# Fitting a minibinder to a DUF3253 protein

The surface this binder covers runs along the target's first helix and across a neighbouring helix–loop–helix, mixing hydrophobic side chains with charged ones. The target is a DUF3253 domain-containing protein from Cyclobacteriaceae, and the 94-residue minibinder meets it mainly through its own helices 2 and 3. All structures and binding outcomes here are computed, not measured.

Target sequence: MSVEVLRTAIMDFCRRRKKKTFCPSEVVRQLFPQDWELFMPDIREEMMQMYREGLIELTQKGNPIDPNQNPGGPVRISGLAKPK

Starting binder: MSREEEFDRELEEFMKEGRRSVEEFLEKNKGRKGLSPEDKKEILRLLNELHEKAMRIFRKFAGSLDPEAAEMRAYDAFLDIVGYLHEMRERQFQ

This is the structural model for those sequences.
Amino acid sequence: MSVEVLRTAIMDFCRRRKKKTFCPSEVVRQLFPQDWELFMPDIREEMMQMYREGLIELTQKGNPIDPNQNPGGPVRISGLAKPK
Amino acid sequence: MSREEEFDRELEEFMKEGRRSVEEFLEKNKGRKGLSPEDKKEILRLLNELHEKAMRIFRKFAGSLDPEAAEMRAYDAFLDIVGYLHEMRERQFQ
């Protein structure tokens, strides 16, 4: 299920963090401070959807990740270098 | 009244209504620890509904104000309600 609030939260983080990257856990810690781990699968699913749509950049160890595969391990989210 | 004052007033009313929505949600879920998969879905539905209301207010005023600042302000009003939800959930579990 696409979850609009998660998508908006990611975009708000991108907007406020400007060029700084962030971890998806930071987003769910803001929205669900007591239960954030429970929502990690949801935020990771949403971030991958947004990445495939070209709305955000995802990196792992500084390298772009394959949009057609689920990353193993921690990733960093950032906004696009230039607005569309 | 200016468009900025109207916008601020609508967001204040939204935050009051949102707090009531949070209270109603918590009353329906009274006595549950809140970790079931169904509880997760219900919290997401609540937040999506509140978020959509905030964005409707932003969209109503977007043509009259700085759109980026207005969107951030509306989203911050939504986050205020989120803070209230988790504050009240913490008290309910203690």

Each variant is compared with the parent sequence, meaning the best design so far, which changes only where stated. Residues belong to the binder unless marked as the target's.

## Helix 3 and its neighbours

After Leu44→Thr/Tyr75→Ile, how well does this binder bind?

Result: Less well, by prediction. On helix 2, Thr44 leaves target Phe32 and Phe39 for target Met1. On helix 3, Tyr75 lies across target Thr8, Ala9 and Asp12, whereas isoleucine reaches only the threonine. Reduced hydrophobic packing at either site could explain the decline.

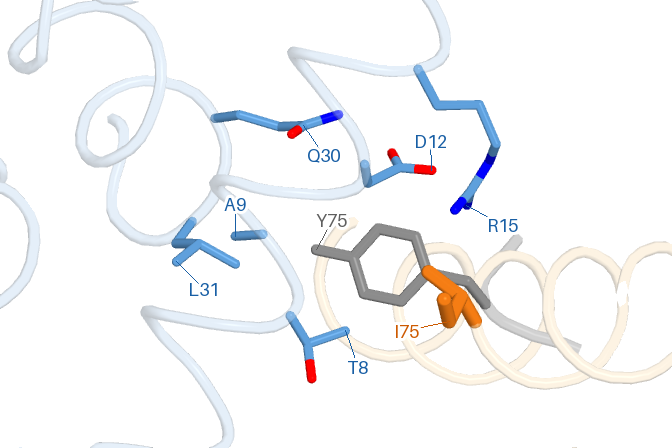
Tyr75→Ile, with the old side chain gray, the new one orange, and target residues including Thr8, Ala9 and Asp12 blue. Only one of the repeated predictions is pictured each time, with dashes for its possible hydrogen bonds; some don't hold up in repeat predictions, and the text doesn't count them.

Does the Tyr75→Glu/Asp76→Val variant gain or lose affinity?

Result: Neither; predicted affinity is about the same. Val76 gives up the salt bridge to target Arg16, while Glu75 forms one with target Arg15 and still touches target Thr8. One ion pair may compensate for the other.

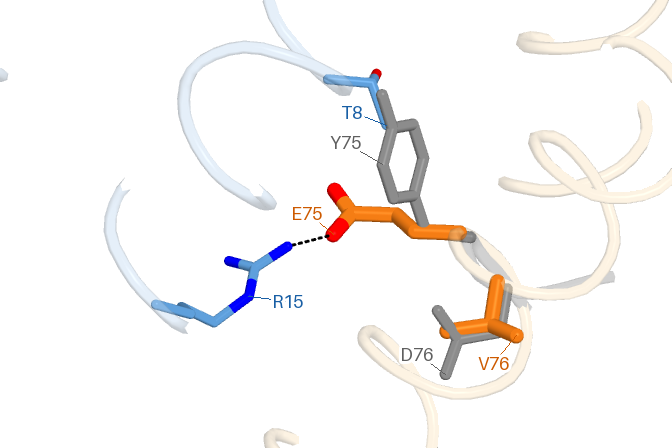
Tyr75→Glu/Asp76→Val near target Thr8 and Arg15, with the old binder laid onto the new pose.

Would Leu79→Phe/Arg89→Lys tighten or loosen the grip on the target?

Result: Loosen it, in the model. The bulkier Phe79 shifts from target Gln30 to Leu31, and Lys89 loses the salt bridge to target Asp35. Lysine keeps the charge but may lack arginine's reach.

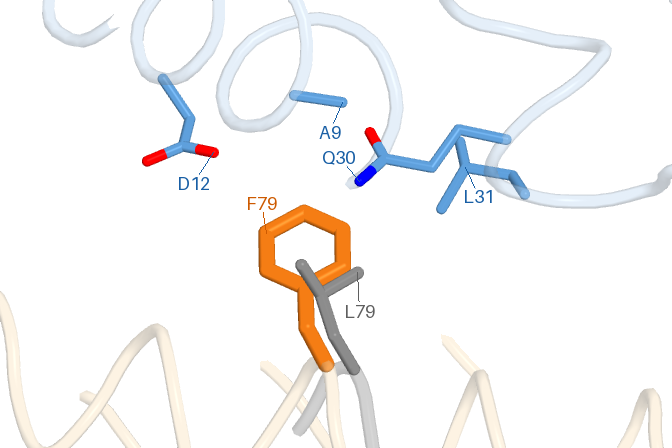
Leu79→Phe beside target Gln30 and Leu31.

Does Phe78→Ile/Phe93→Gln strengthen or weaken the complex?

Result: It strengthens the modelled complex, and this variant becomes the parent sequence. Phe78 rests on target Val5, which Ile78 only grazes. Phe93 has no lasting contact, but Gln93 hydrogen-bonds to target Gln34. Either the new bond or the reduced bulk might be responsible.

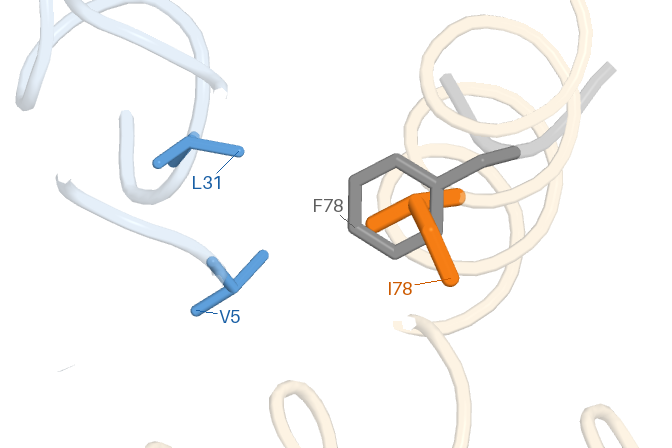
Phe78→Ile near target Val5 and Leu31.

True or false: Glu68→Pro/Tyr75→Leu would boost affinity.

Result: False; computed affinity stays level. Pro68 drops a salt bridge to target Arg15. Leu75 keeps only target Thr8, losing tyrosine's broader packing and its hydrogen bond to target Gln30. The contacts do not explain why these losses cost so little.

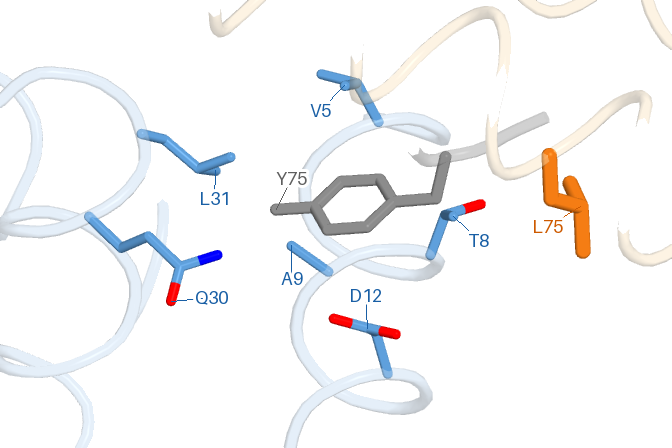
Tyr75→Leu among target Thr8, Ala9, Asp12 and Gln30.

## The polar contacts of helix 2

How well does the binder bind after Asn48→Asp/Leu79→Ile?

Result: It is expected to bind far less well. Asp48 retains asparagine's hydrogen bonds to the backbone of target Glu4 and Val5, but brings a negative charge close to that glutamate. Ile79 only brushes target Gln30, where leucine sits firmly. Repulsion and poorer packing may both contribute.

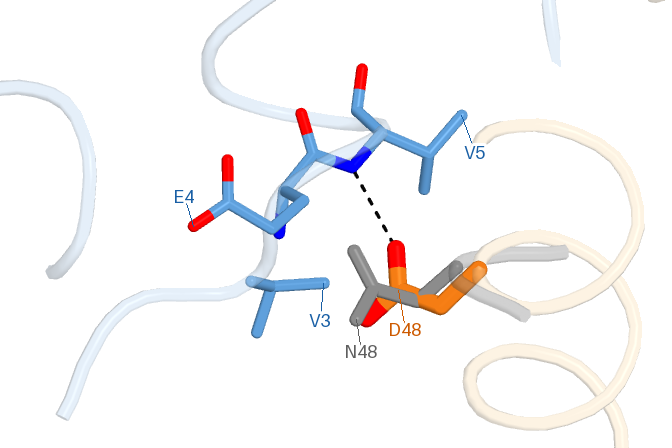
Asn48→Asp beside target Val3, Glu4 and Val5.

Is affinity gained or lost with Asn48→Met/Val82→Asp?

Result: Much of the predicted affinity is lost. The binder cannot be placed reliably, so its new contacts are unknown. Methionine presumably cannot replace the hydrogen bonds from Asn48 to the target backbone, and a charged aspartate would be a poor substitute for valine against target Leu31.

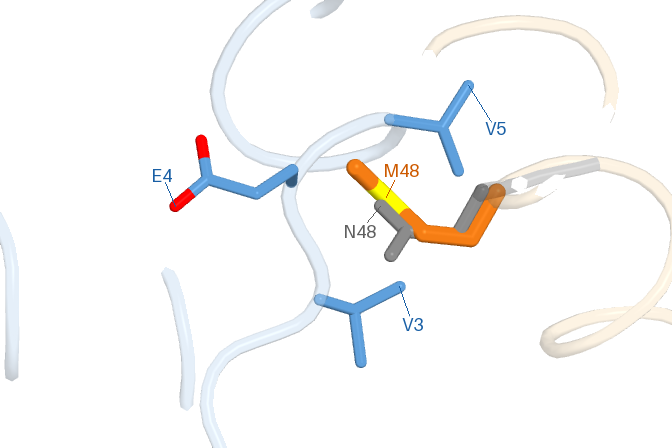
Asn48→Met near target Val3, Glu4 and Val5, with the variant laid onto the earlier design's pose.

Would Lys40→Arg/Arg89→Trp make the grip tighter or looser?

Result: Far looser, by prediction. Arg40 preserves the salt bridge to target Asp42 but loses lysine's packing and backbone hydrogen bond with target Leu38. Trp89 leans on target Pro33 and cannot form the ion pair with target Asp35. The new packing seems a poor exchange for those polar links.

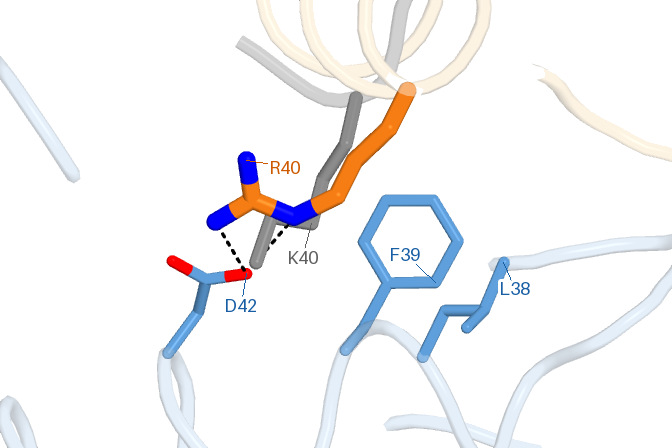
Lys40→Arg beside target Leu38, Phe39 and Asp42.

Is the complex stronger or weaker with His51→Asn/Glu52→Arg?

Result: Stronger in the model, so both mutations join the parent sequence. The smaller Asn51 keeps histidine's hydrogen bond to target Thr8 and its contact with target Val5. Position 52, previously unengaged, now forms a salt bridge with target Glu4, and Met55 settles against target Thr8. The charge reversal plausibly helps, although it is not tested alone.

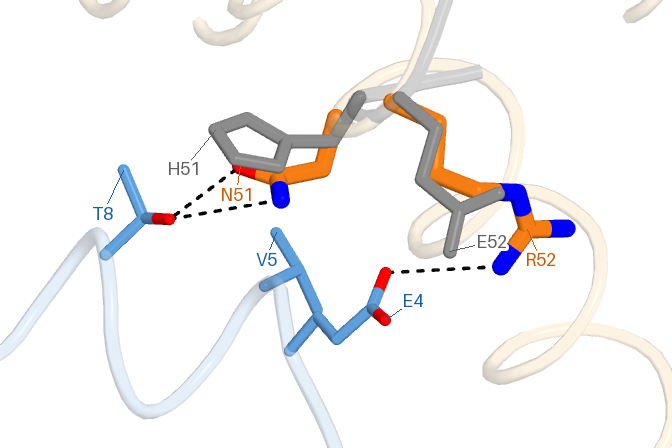
His51→Asn/Glu52→Arg facing target Glu4, Val5 and Thr8.

## Around the charged edges

True or false: Tyr75→Trp/Glu90→Asp would raise affinity.

Result: False; predicted affinity holds about level. Trp75 extends the packing to target Val5 and Leu31 but forfeits the hydrogen bond to target Gln30. Asp90 hydrogen-bonds to target Gln34, which Glu90 only skims. The gains and losses may cancel.

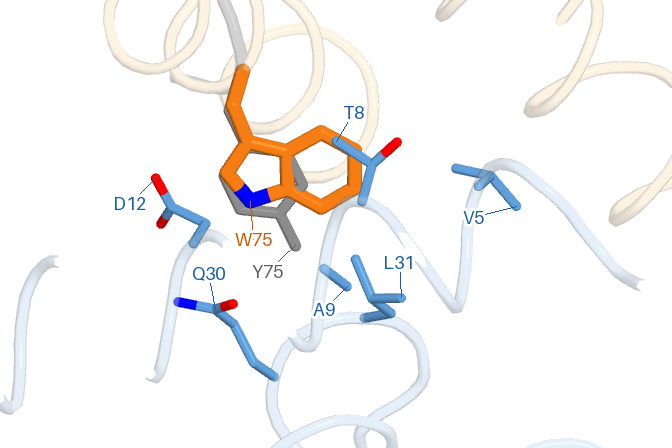
Tyr75→Trp among target Val5, Thr8, Gln30 and Leu31.

After Met72→Val/Asp76→Ala, how does binding compare?

Result: It is predicted to be weaker. Target Arg16 loses its packing and backbone hydrogen bond with Met72, as well as its salt bridge with Asp76. Val72 touches target Arg15 instead. Removing Asp76 is tolerated alongside Glu75, so the problem here may be releasing the arginine with no replacement ion pair.

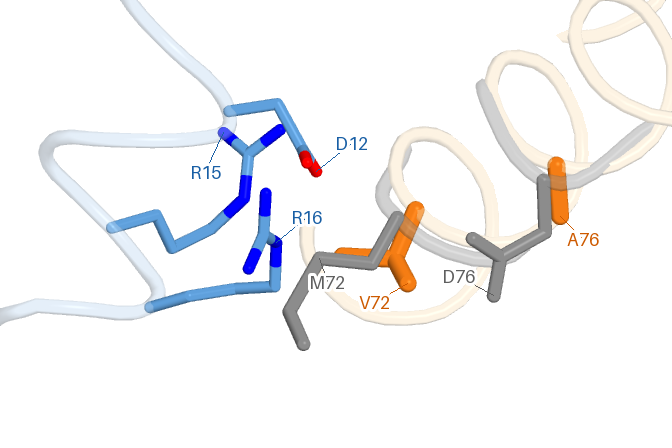
Met72→Val/Asp76→Ala near target Asp12, Arg15 and Arg16.

Does the Asn51→Ser/Arg89→Asn variant gain or lose affinity?

Result: It loses computed affinity. Ser51 no longer hydrogen-bonds to target Thr8 or rests on target Val5. Asn89 trades the salt bridge with target Asp35 for a hydrogen bond to target Gln34. Both side chains are probably too short for the old contacts, and asparagine also lacks the charge.

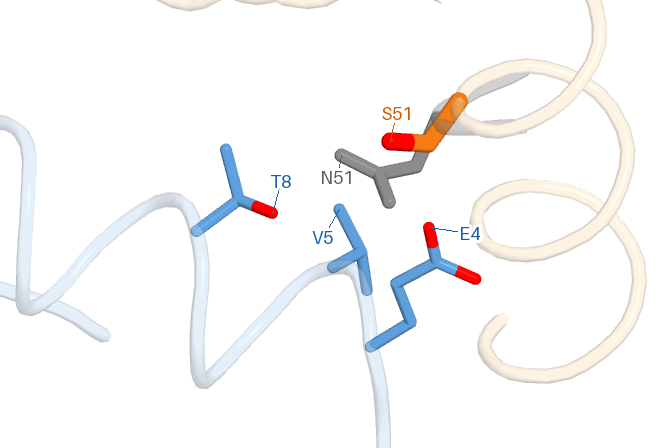
Asn51→Ser beside target Glu4, Val5 and Thr8.

Would Lys40→Tyr/Glu71→Asp tighten or loosen the hold?

Result: Loosen it, the model suggests. Tyr40 still lies against target Leu38 and Phe39, but loses the backbone hydrogen bond and offers target Asp42 a hydrogen bond in place of a salt bridge. The shorter Asp71 lets go of target Arg15. Losing ion pairs at both edges is a likely cause.

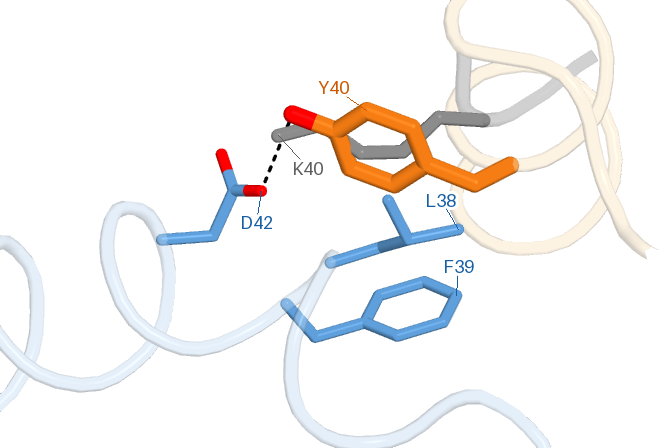
Lys40→Tyr beside target Leu38, Phe39 and Asp42.

## Along the target's first helix

Does Leu47→Asp/Tyr75→Val strengthen or weaken the complex?

Result: It greatly weakens the predicted complex. Leu47 spans target Val5 and Phe32, while Asp47 touches only the valine. Val75 loses target Ala9 and Gln30. Since position 75 tolerates some other changes, the charge in a hydrophobic patch is the stronger suspect, though valine's poor fit in helices may contribute.

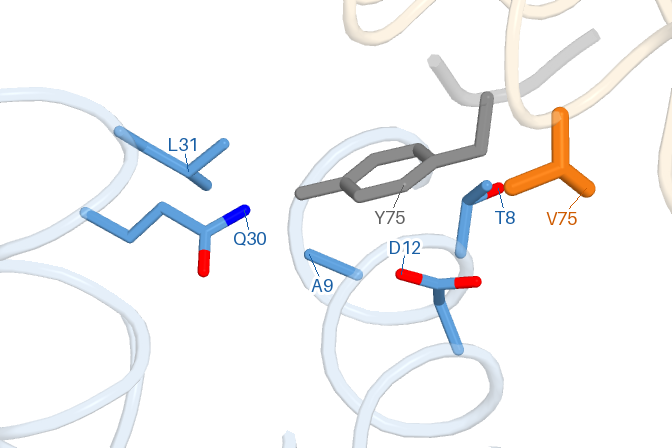
Tyr75→Val among target Thr8, Ala9, Asp12 and Gln30.

True or false: Asn51→Arg/Glu71→Arg would boost affinity.

Result: False; modelled affinity goes down. Arg51 gains a salt bridge to target Glu4 but abandons target Val5 and Thr8. Arg71 loses the pairing with target Arg15 and may repel it. The new bridge apparently cannot cover these costs.

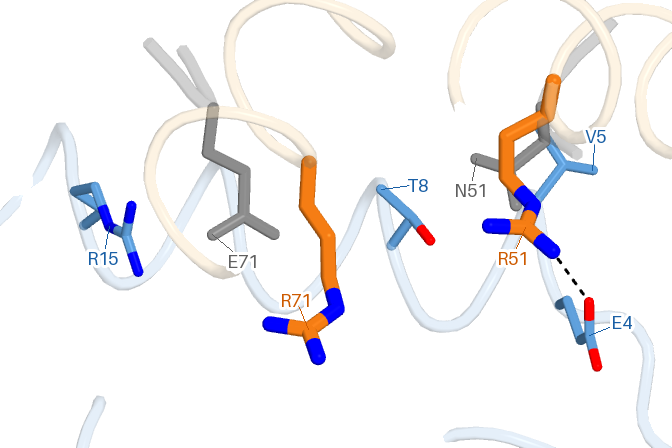
Asn51→Arg/Glu71→Arg with target Glu4, Val5, Thr8 and Arg15.

After Leu44→Ile/Glu90→Tyr, how well does this binder bind?

Result: About as well as before, by prediction. Ile44 keeps target Phe39 and adds target Met1 and Val3, while Tyr90, like glutamate, hardly meets target Gln34. Keeping position 44 hydrophobic may be enough to preserve its role.

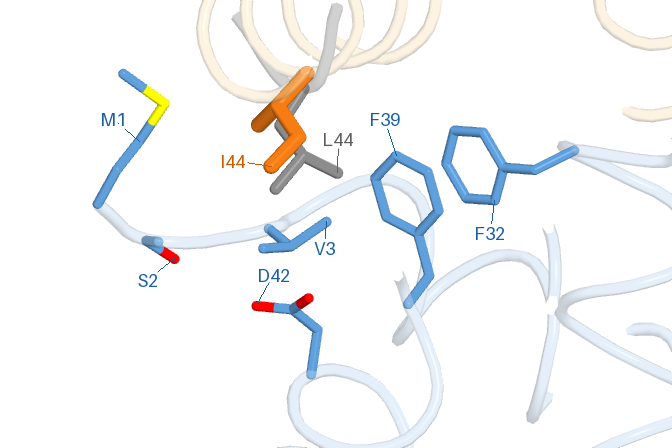
Leu44→Ile near target Met1, Val3, Phe32 and Phe39.

## The whole interface

The best design carries His51→Asn/Glu52→Arg/Phe78→Ile/Phe93→Gln and is predicted to bind far better than the starting binder.

Final sequence: MSREEEFDRELEEFMKEGRRSVEEFLEKNKGRKGLSPEDKKEILRLLNELNRKAMRIFRKFAGSLDPEAAEMRAYDAILDIVGYLHEMRERQQQ

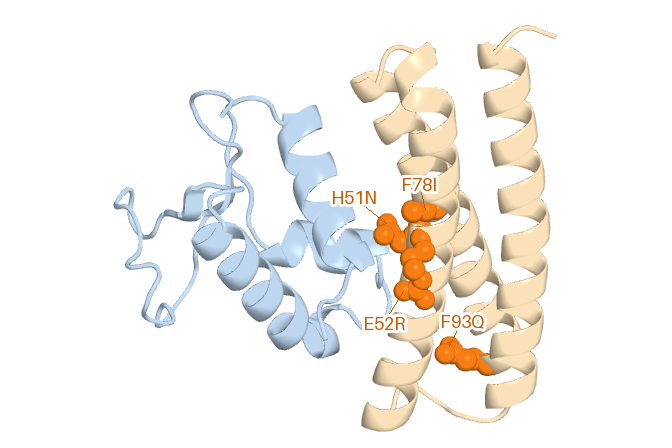
The final complex, with the target pale blue, the binder pale orange, and side chains that differ from the start as orange spheres.

Because the mutations come in pairs, each position's role is an inference. The predictions favor a hydrophobic centre, with Ile43, Leu44, Leu47 and Val82 covering target Val5, Leu31, Phe32 and Phe39, and Leu79 against target Gln30. Beside it, they favor neutral hydrogen-bonding side chains: Asn48 for the target backbone and Asn51 for target Thr8.

Around the rim, they favor long side chains of complementary charge: Lys40, Arg52, Glu71 and Arg89 meet target Asp42, Glu4, Arg15 and Asp35, respectively. Met72 and Asp76 hold target Arg16, and Ile78 with Gln93 is preferred to two phenylalanines. Positions 68, 75 and 90 appear more forgiving, although isoleucine and valine at 75 occur only in variants predicted to be weaker.

The changes to avoid, by these predictions, are aspartate at 47, 48 or 82, positive charge facing target Arg15, and substitutions that break the polar links of Lys40, Glu71 or Arg89, even when they conserve the charge.